The starting design is a 72-residue minibinder that lays three helices against a largely helical face of its target, a DUF7674 domain-containing protein from Sphingobacterium.

Target sequence: MRRVNEDNMANYLAHDCREIEEEIVLLSKKHNIAGVLQAVVNFLRTLLLNNRLTDACMHIQFLGQVYQKGNKYVRYLIENLVVRAFESFRRQCDQQQWEQLYGRIPYQLQGVYQQQVIENQIQKSRL

Starting design: MTEEEEREFVLGILMMLYFSALNGDEDAYYYMLVVAERHGIPVSEVIRRYKENLPLFRAIGRDFKKRWGLPV

Backbone model:
Amino acid sequence: MRRVNEDNMANYLAHDCREIEEEIVLLSKKHNIAGVLQAVVNFLRTLLLNNRLTDACMHIQFLGQVYQKGNKYVRYLIENLVVRAFESFRRQCDQQQWEQLYGRIPYQLQGVYQQQVIENQIQKSRL
Amino acid sequence: MTEEEEREFVLGILMMLYFSALNGDEDAYYYMLVVAERHGIPVSEVIRRYKENLPLFRAIGRDFKKRWGLPV
Repeated sequence: MRRVNEDNMANYLAHDCREIEEEIVLLSKKHNIAGVLQAVVNFLRTLLLNNRLTDACMHIQFLGQVYQKGNKYVRYLIENLVVRAFESFRRQCDQQQWEQLYGRIPYQLQGVYQQQVIENQIQKSRL
Repeated sequence: MTEEEEREFVLGILMMLYFSALNGDEDAYYYMLVVAERHGIPVSEVIRRYKENLPLFRAIGRDFKKRWGLPV
């Protein structure tokens, strides 16, 4: 994998997530890169709902590689649209399913997630 | 990116978070507030910009509900 920027990220994701390749390509053609990541998140949610945990883990690990090779804009997109969604995945999973998923999440993304949980708790207490 | 281009980039993220919140991801709304505050972007501007793009989000919303198991 080469360095990832906001112009080539969708191509990497389309290749990894073949089941939603057509959707990713259409959103990329419309220059809706945030929508591309939301499509990937929706796909992950579908995998979890259909008990395809190993597949979901593989795609999250690929997103970890995209994050590692990404510029600051790619990393910010993944943090705010993908990692942010992990809390909704935790609530959807039972404890055993979540422990297996979380153990497969790349270390860098685990750190981002933990910080986001703290920030979200603070925001909720202010409301 | 220029300062204005970065602001538009962040607005794209914020509109997607707002869209997600409207489609049942409650945490997306709280996180949208965190990100908006960080960048000094009023929530009213996020909502206004979302409404300016409503036909796009309505099309995505229909596919999202149909494809991902939300009520039709």

On the binder's first helix, Phe9, Ile13, Met16 and Leu17 cover a target surface that includes Tyr73, Tyr76, Leu77 and Leu81. The second helix forms salt bridges with the target's Arg91, Glu119, Lys124 and Arg126, while the third reaches its Glu23, Asn42 and Thr46. All structures and binding outcomes here are computed, not measured in the lab.

The first candidate puts leucine in place of the binder's Ala28, which sharply weakens predicted affinity. Alanine, on the second helix, sits against the target's Arg84; with leucine, the binder can no longer be placed reliably. There may be too little room for a larger side chain.

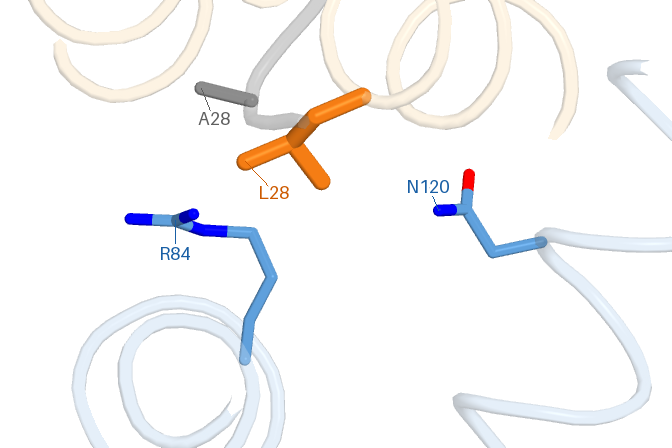
Leucine (orange) in place of Ala28 (gray), overlaid on the earlier pose, with the target's Arg84 and Asn120 in blue. Each close-up shows one of several predicted models, with close polar atoms joined by dashes; the description keeps to bonds found in a majority of the models.

Introduced into the binder's first helix, histidine in place of Ile13 severely compromises modelled affinity. Isoleucine nestles among the target's Tyr76, Leu77, Asn80 and Leu81, whereas histidine yields no dependable arrangement. A polar ring probably suits this mostly greasy patch poorly.

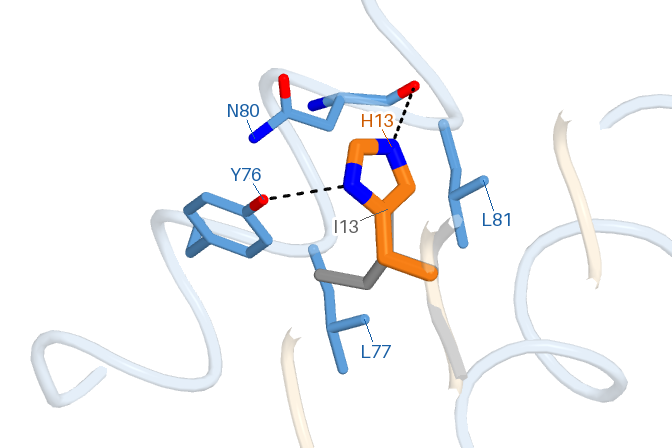
Histidine in place of Ile13, with the target's Tyr76, Leu77, Asn80 and Leu81.

The predicted outcome for aspartate in place of the binder's Ala28 is a large loss against the starting design. Despite its complementary charge, aspartate only grazes the target's Arg84, where alanine rested. The binder's Ser20 also loses its hydrogen bond to the target's Gln38, suggesting a wider disturbance.

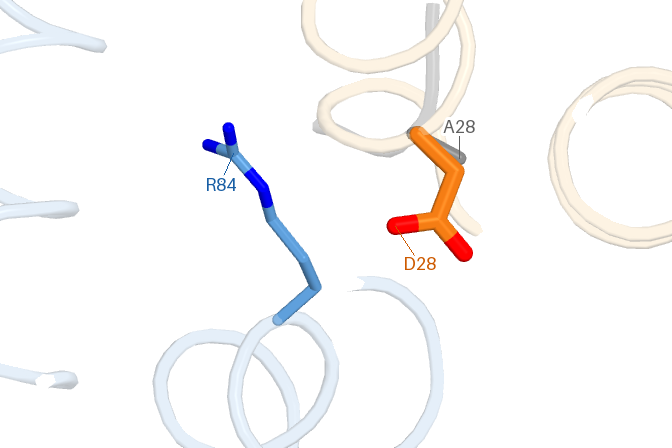
Aspartate in place of Ala28, with the target's Arg84.

Leucine in place of Tyr31, on the binder's second helix, greatly weakens computed affinity. Tyrosine lies against the target's Arg84 and hydrogen bonds to its Asn80 and Gln116. Leucine's side chain cannot form such bonds, which may be why this candidate's position on the target becomes uncertain.

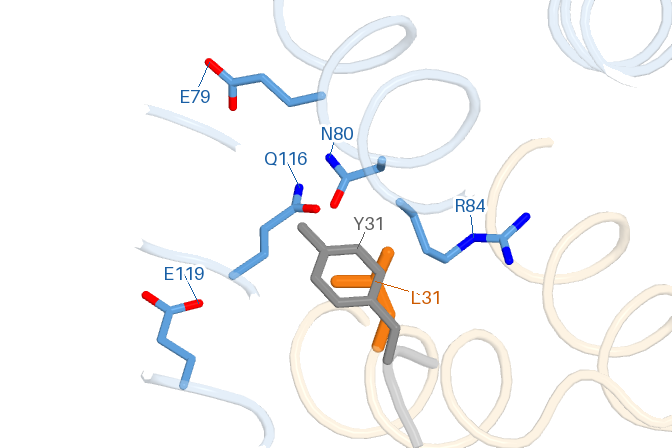
Leucine in place of Tyr31, with the target's Asn80, Arg84 and Gln116.

With arginine in place of the binder's Ala28, expected affinity is badly compromised. Alanine's contact with the target's Arg84 gives way to an unreliable model of the complex. Charge repulsion could contribute, but greasy, acidic and basic replacements all fare badly, so size is the simpler explanation.

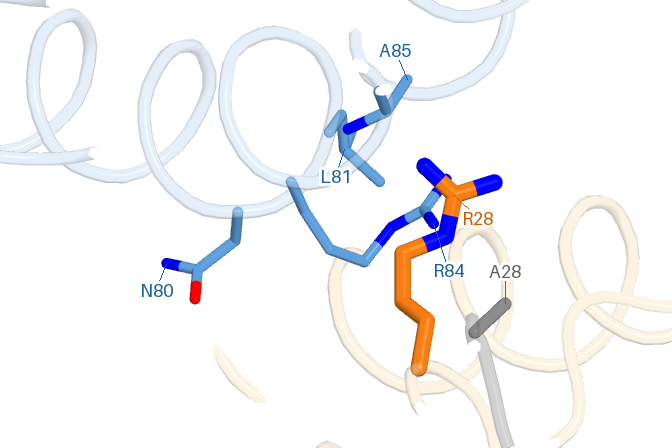
Arginine in place of Ala28, overlaid on the earlier pose, with the target's Asn80, Leu81, Arg84 and Ala85.

For arginine in place of Trp68, on the binder's third helix, the predicted outcome is a gain. Tryptophan leans on the target's Phe43 and Thr46, while arginine merely brushes its Asn42 and Thr46. Elsewhere, the binder's Tyr31 trades contact with the target's Asn80 for Asn120. These contacts do not readily explain the gain, but this becomes the best design so far.

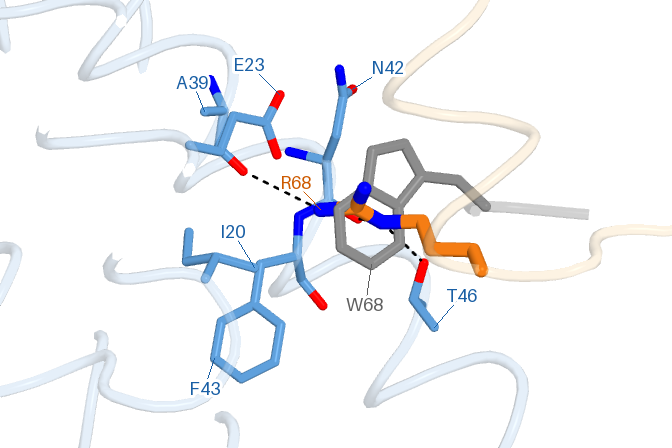
Arginine in place of Trp68, with the old binder overlaid on the new pose near the target's Asn42, Phe43 and Thr46.

Arginine in place of the binder's Asp63 improves predicted affinity further. On the third helix, aspartate scarcely meets the target's Glu23, whereas arginine settles against it. Swapping a negative charge for a positive one beside glutamate plausibly helps, even without a salt bridge. Arg63 joins Arg68 in the best design so far.

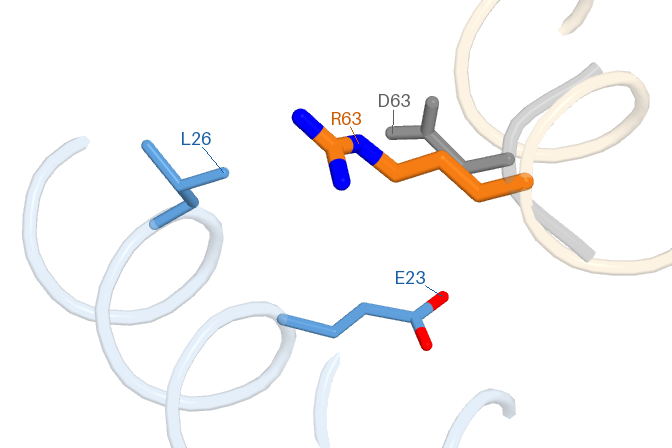
Arginine in place of Asp63, with the target's Glu23 and Leu26.

Added to that design, valine in place of the binder's Ile60 lowers modelled affinity. From the third helix, both side chains touch the target's Leu27, and valine also meets its Gln38. The contacts offer no clear reason for the loss, and isoleucine stays.

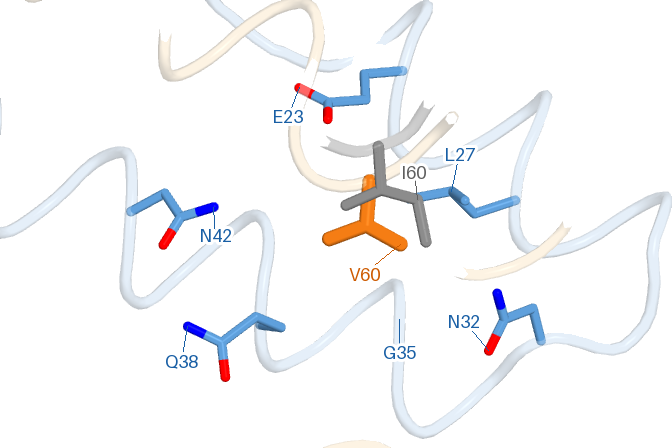
Valine in place of Ile60, with the target's Leu27 and Gln38 among the surrounding residues.

Compared with the best design so far, methionine in place of the binder's Arg68 is a predicted wash. Arginine by now rests on the target's Leu49; methionine keeps that contact and adds Thr46. A positive charge therefore seems unnecessary here, and flexibility may be what both offer over tryptophan. Arginine is retained.

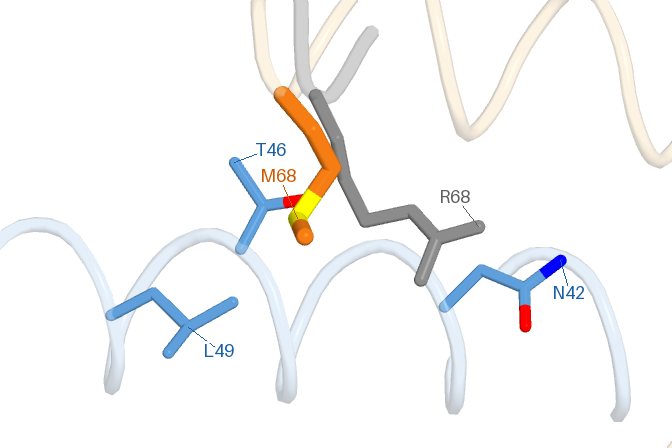
Methionine in place of Arg68, with the target's Asn42, Thr46 and Leu49.

Arginine in place of the binder's Phe9 weakens computed affinity. Phenylalanine spans the target's Tyr73, Tyr76 and Leu77; arginine keeps only Tyr73 of these, while forming a salt bridge with the target's Glu6. The binder's own Met1 and Glu6 also lose their hold on Tyr73. The new charge pair apparently cannot repay the lost contacts.

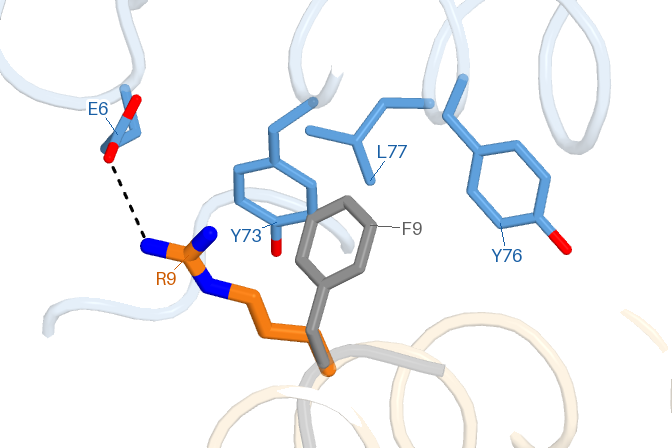
Arginine in place of Phe9, with the target's Glu6, Tyr73, Tyr76 and Leu77.

Introducing glutamine in place of the binder's Ile13 leaves expected affinity far lower. Isoleucine's fit against the target's Tyr76, Leu77 and Leu81 gives way to an uncertain placement. Together with the histidine candidate, this points to a need for a nonpolar side chain.

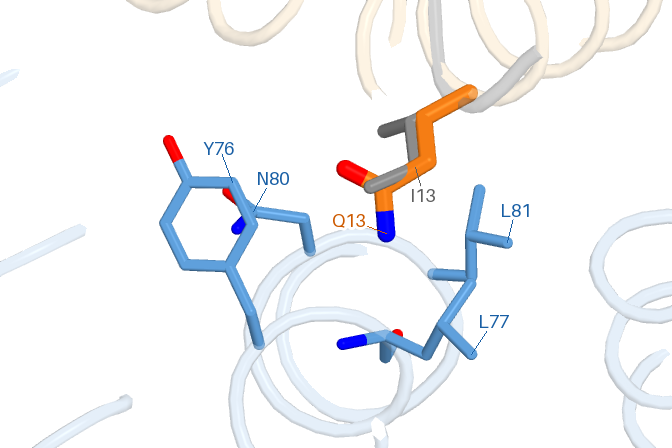
Glutamine in place of Ile13, overlaid on the earlier pose, with the target's Tyr76, Leu77, Asn80 and Leu81.

The modelled outcome for serine in place of the binder's Tyr31 is a gain. In the best design so far, tyrosine lies against the target's Arg84, Gln116 and Asn120 without hydrogen bonding to them. Serine bonds to both Arg84 and Asn120, and the backbone of the binder's Asp27 now bonds to Asn120 too, though Asp27 loses its salt bridge with the target's Lys124. A compact hydroxyl seems to engage this polar site as neither tyrosine nor leucine does. Ser31 is carried forward.

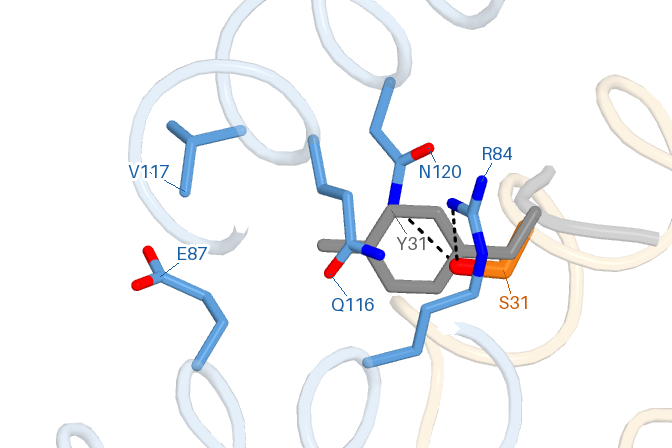
Serine in place of Tyr31, with the target's Arg84, Glu87, Gln116 and Asn120.

Alanine in place of Phe64, on the binder's third helix, leaves predicted affinity about where it is. Phenylalanine touches the target's Asn42 and Arg45, and alanine keeps only Asn42. The binder's Asp25 also loses a salt bridge to Arg45. The ring appears dispensable, but the change is not kept.

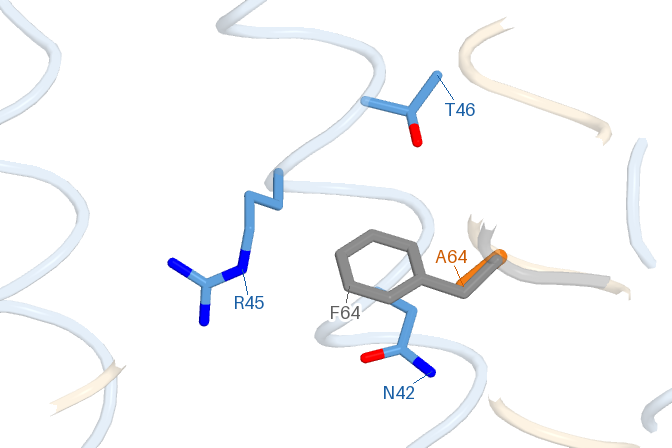
Alanine in place of Phe64, with the target's Asn42, Arg45 and Thr46.

With glutamate in place of the binder's Ile60, computed affinity is compromised. Isoleucine now only skims the target's Glu23, Leu27 and Asn42, and glutamate is similarly loose against its Leu27, Asn32 and Gly35. The binder's Met16 and Phe19 lose contact with the target's Gly35 and Gln38, respectively, so the cost may be indirect.

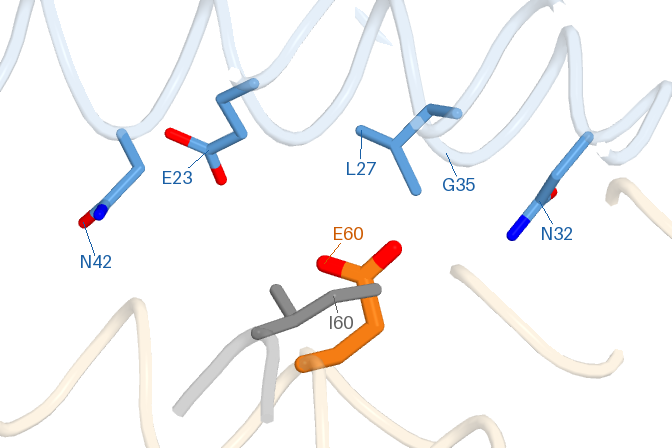
Glutamate in place of Ile60, with the target's Glu23, Leu27, Asn32, Gly35 and Asn42.

Against the best design so far, serine in place of the binder's Leu33 comes out roughly even in predicted binding. Leucine, on the second helix, touches the target's Gln123 and Leu127. Serine gives up Leu127 but hydrogen bonds to Gln123, perhaps a fair exchange. Leucine stays.

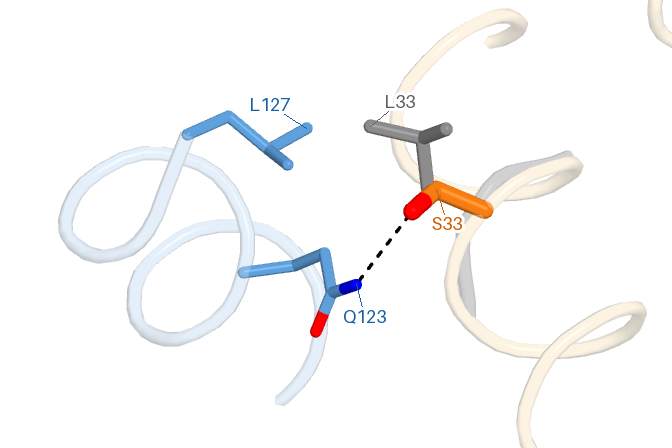
Serine in place of Leu33, with the target's Gln123 and Leu127.

Leucine in place of Tyr29, also on the binder's second helix, leaves expected affinity essentially unchanged. Tyrosine hardly reaches the target's Leu127 and leucine makes no consistent contact, so this position probably contributes little. The change is set aside.

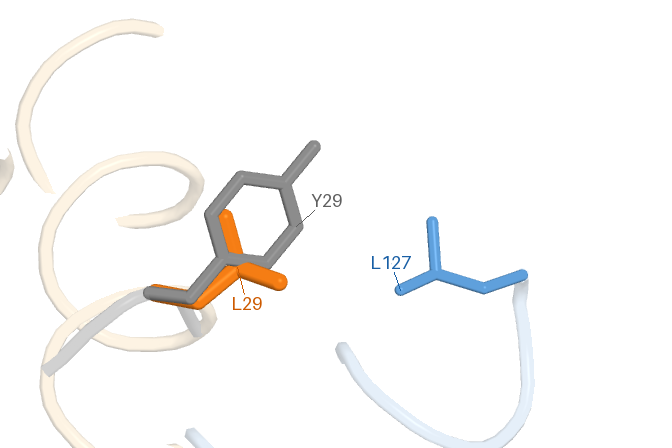
Leucine in place of Tyr29, with the target's Leu127.

The best design overall carries serine in place of Tyr31 and arginine in place of both Asp63 and Trp68. It is predicted to bind far better than the start, with a confidently modelled interface.

Final design: MTEEEEREFVLGILMMLYFSALNGDEDAYYSMLVVAERHGIPVSEVIRRYKENLPLFRAIGRRFKKRRGLPV

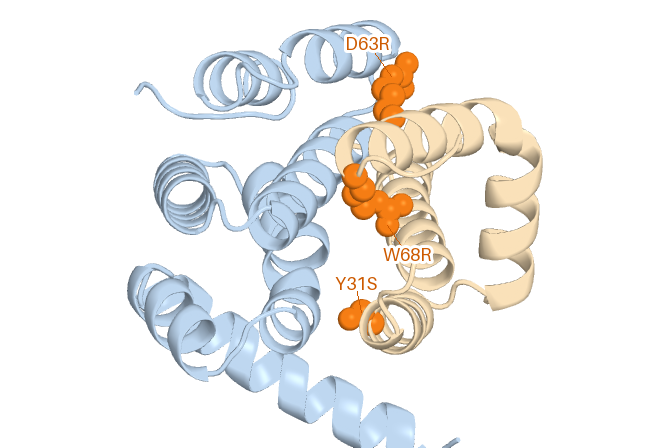
The final complex, with the target in pale blue, the binder in pale orange and the changed side chains as orange spheres.

For this target, the predictions favor a nonpolar anchor on the binder's first helix, with Phe9 and Ile13 covering the target's Tyr73, Tyr76, Leu77 and Leu81. On the second helix, they favor a tiny alanine at position 28, beside the target's Arg84, and a small hydrogen-bonding serine at 31. On the third, they prefer isoleucine at 60, arginine at 63 near the target's Glu23, and a flexible arginine or methionine over tryptophan at 68. Binder positions 29, 33 and 64 each tolerate the one replacement tried. The changes to avoid are polar or charged side chains at 9 and 13, larger residues at 28, leucine at 31, and valine or glutamate at 60.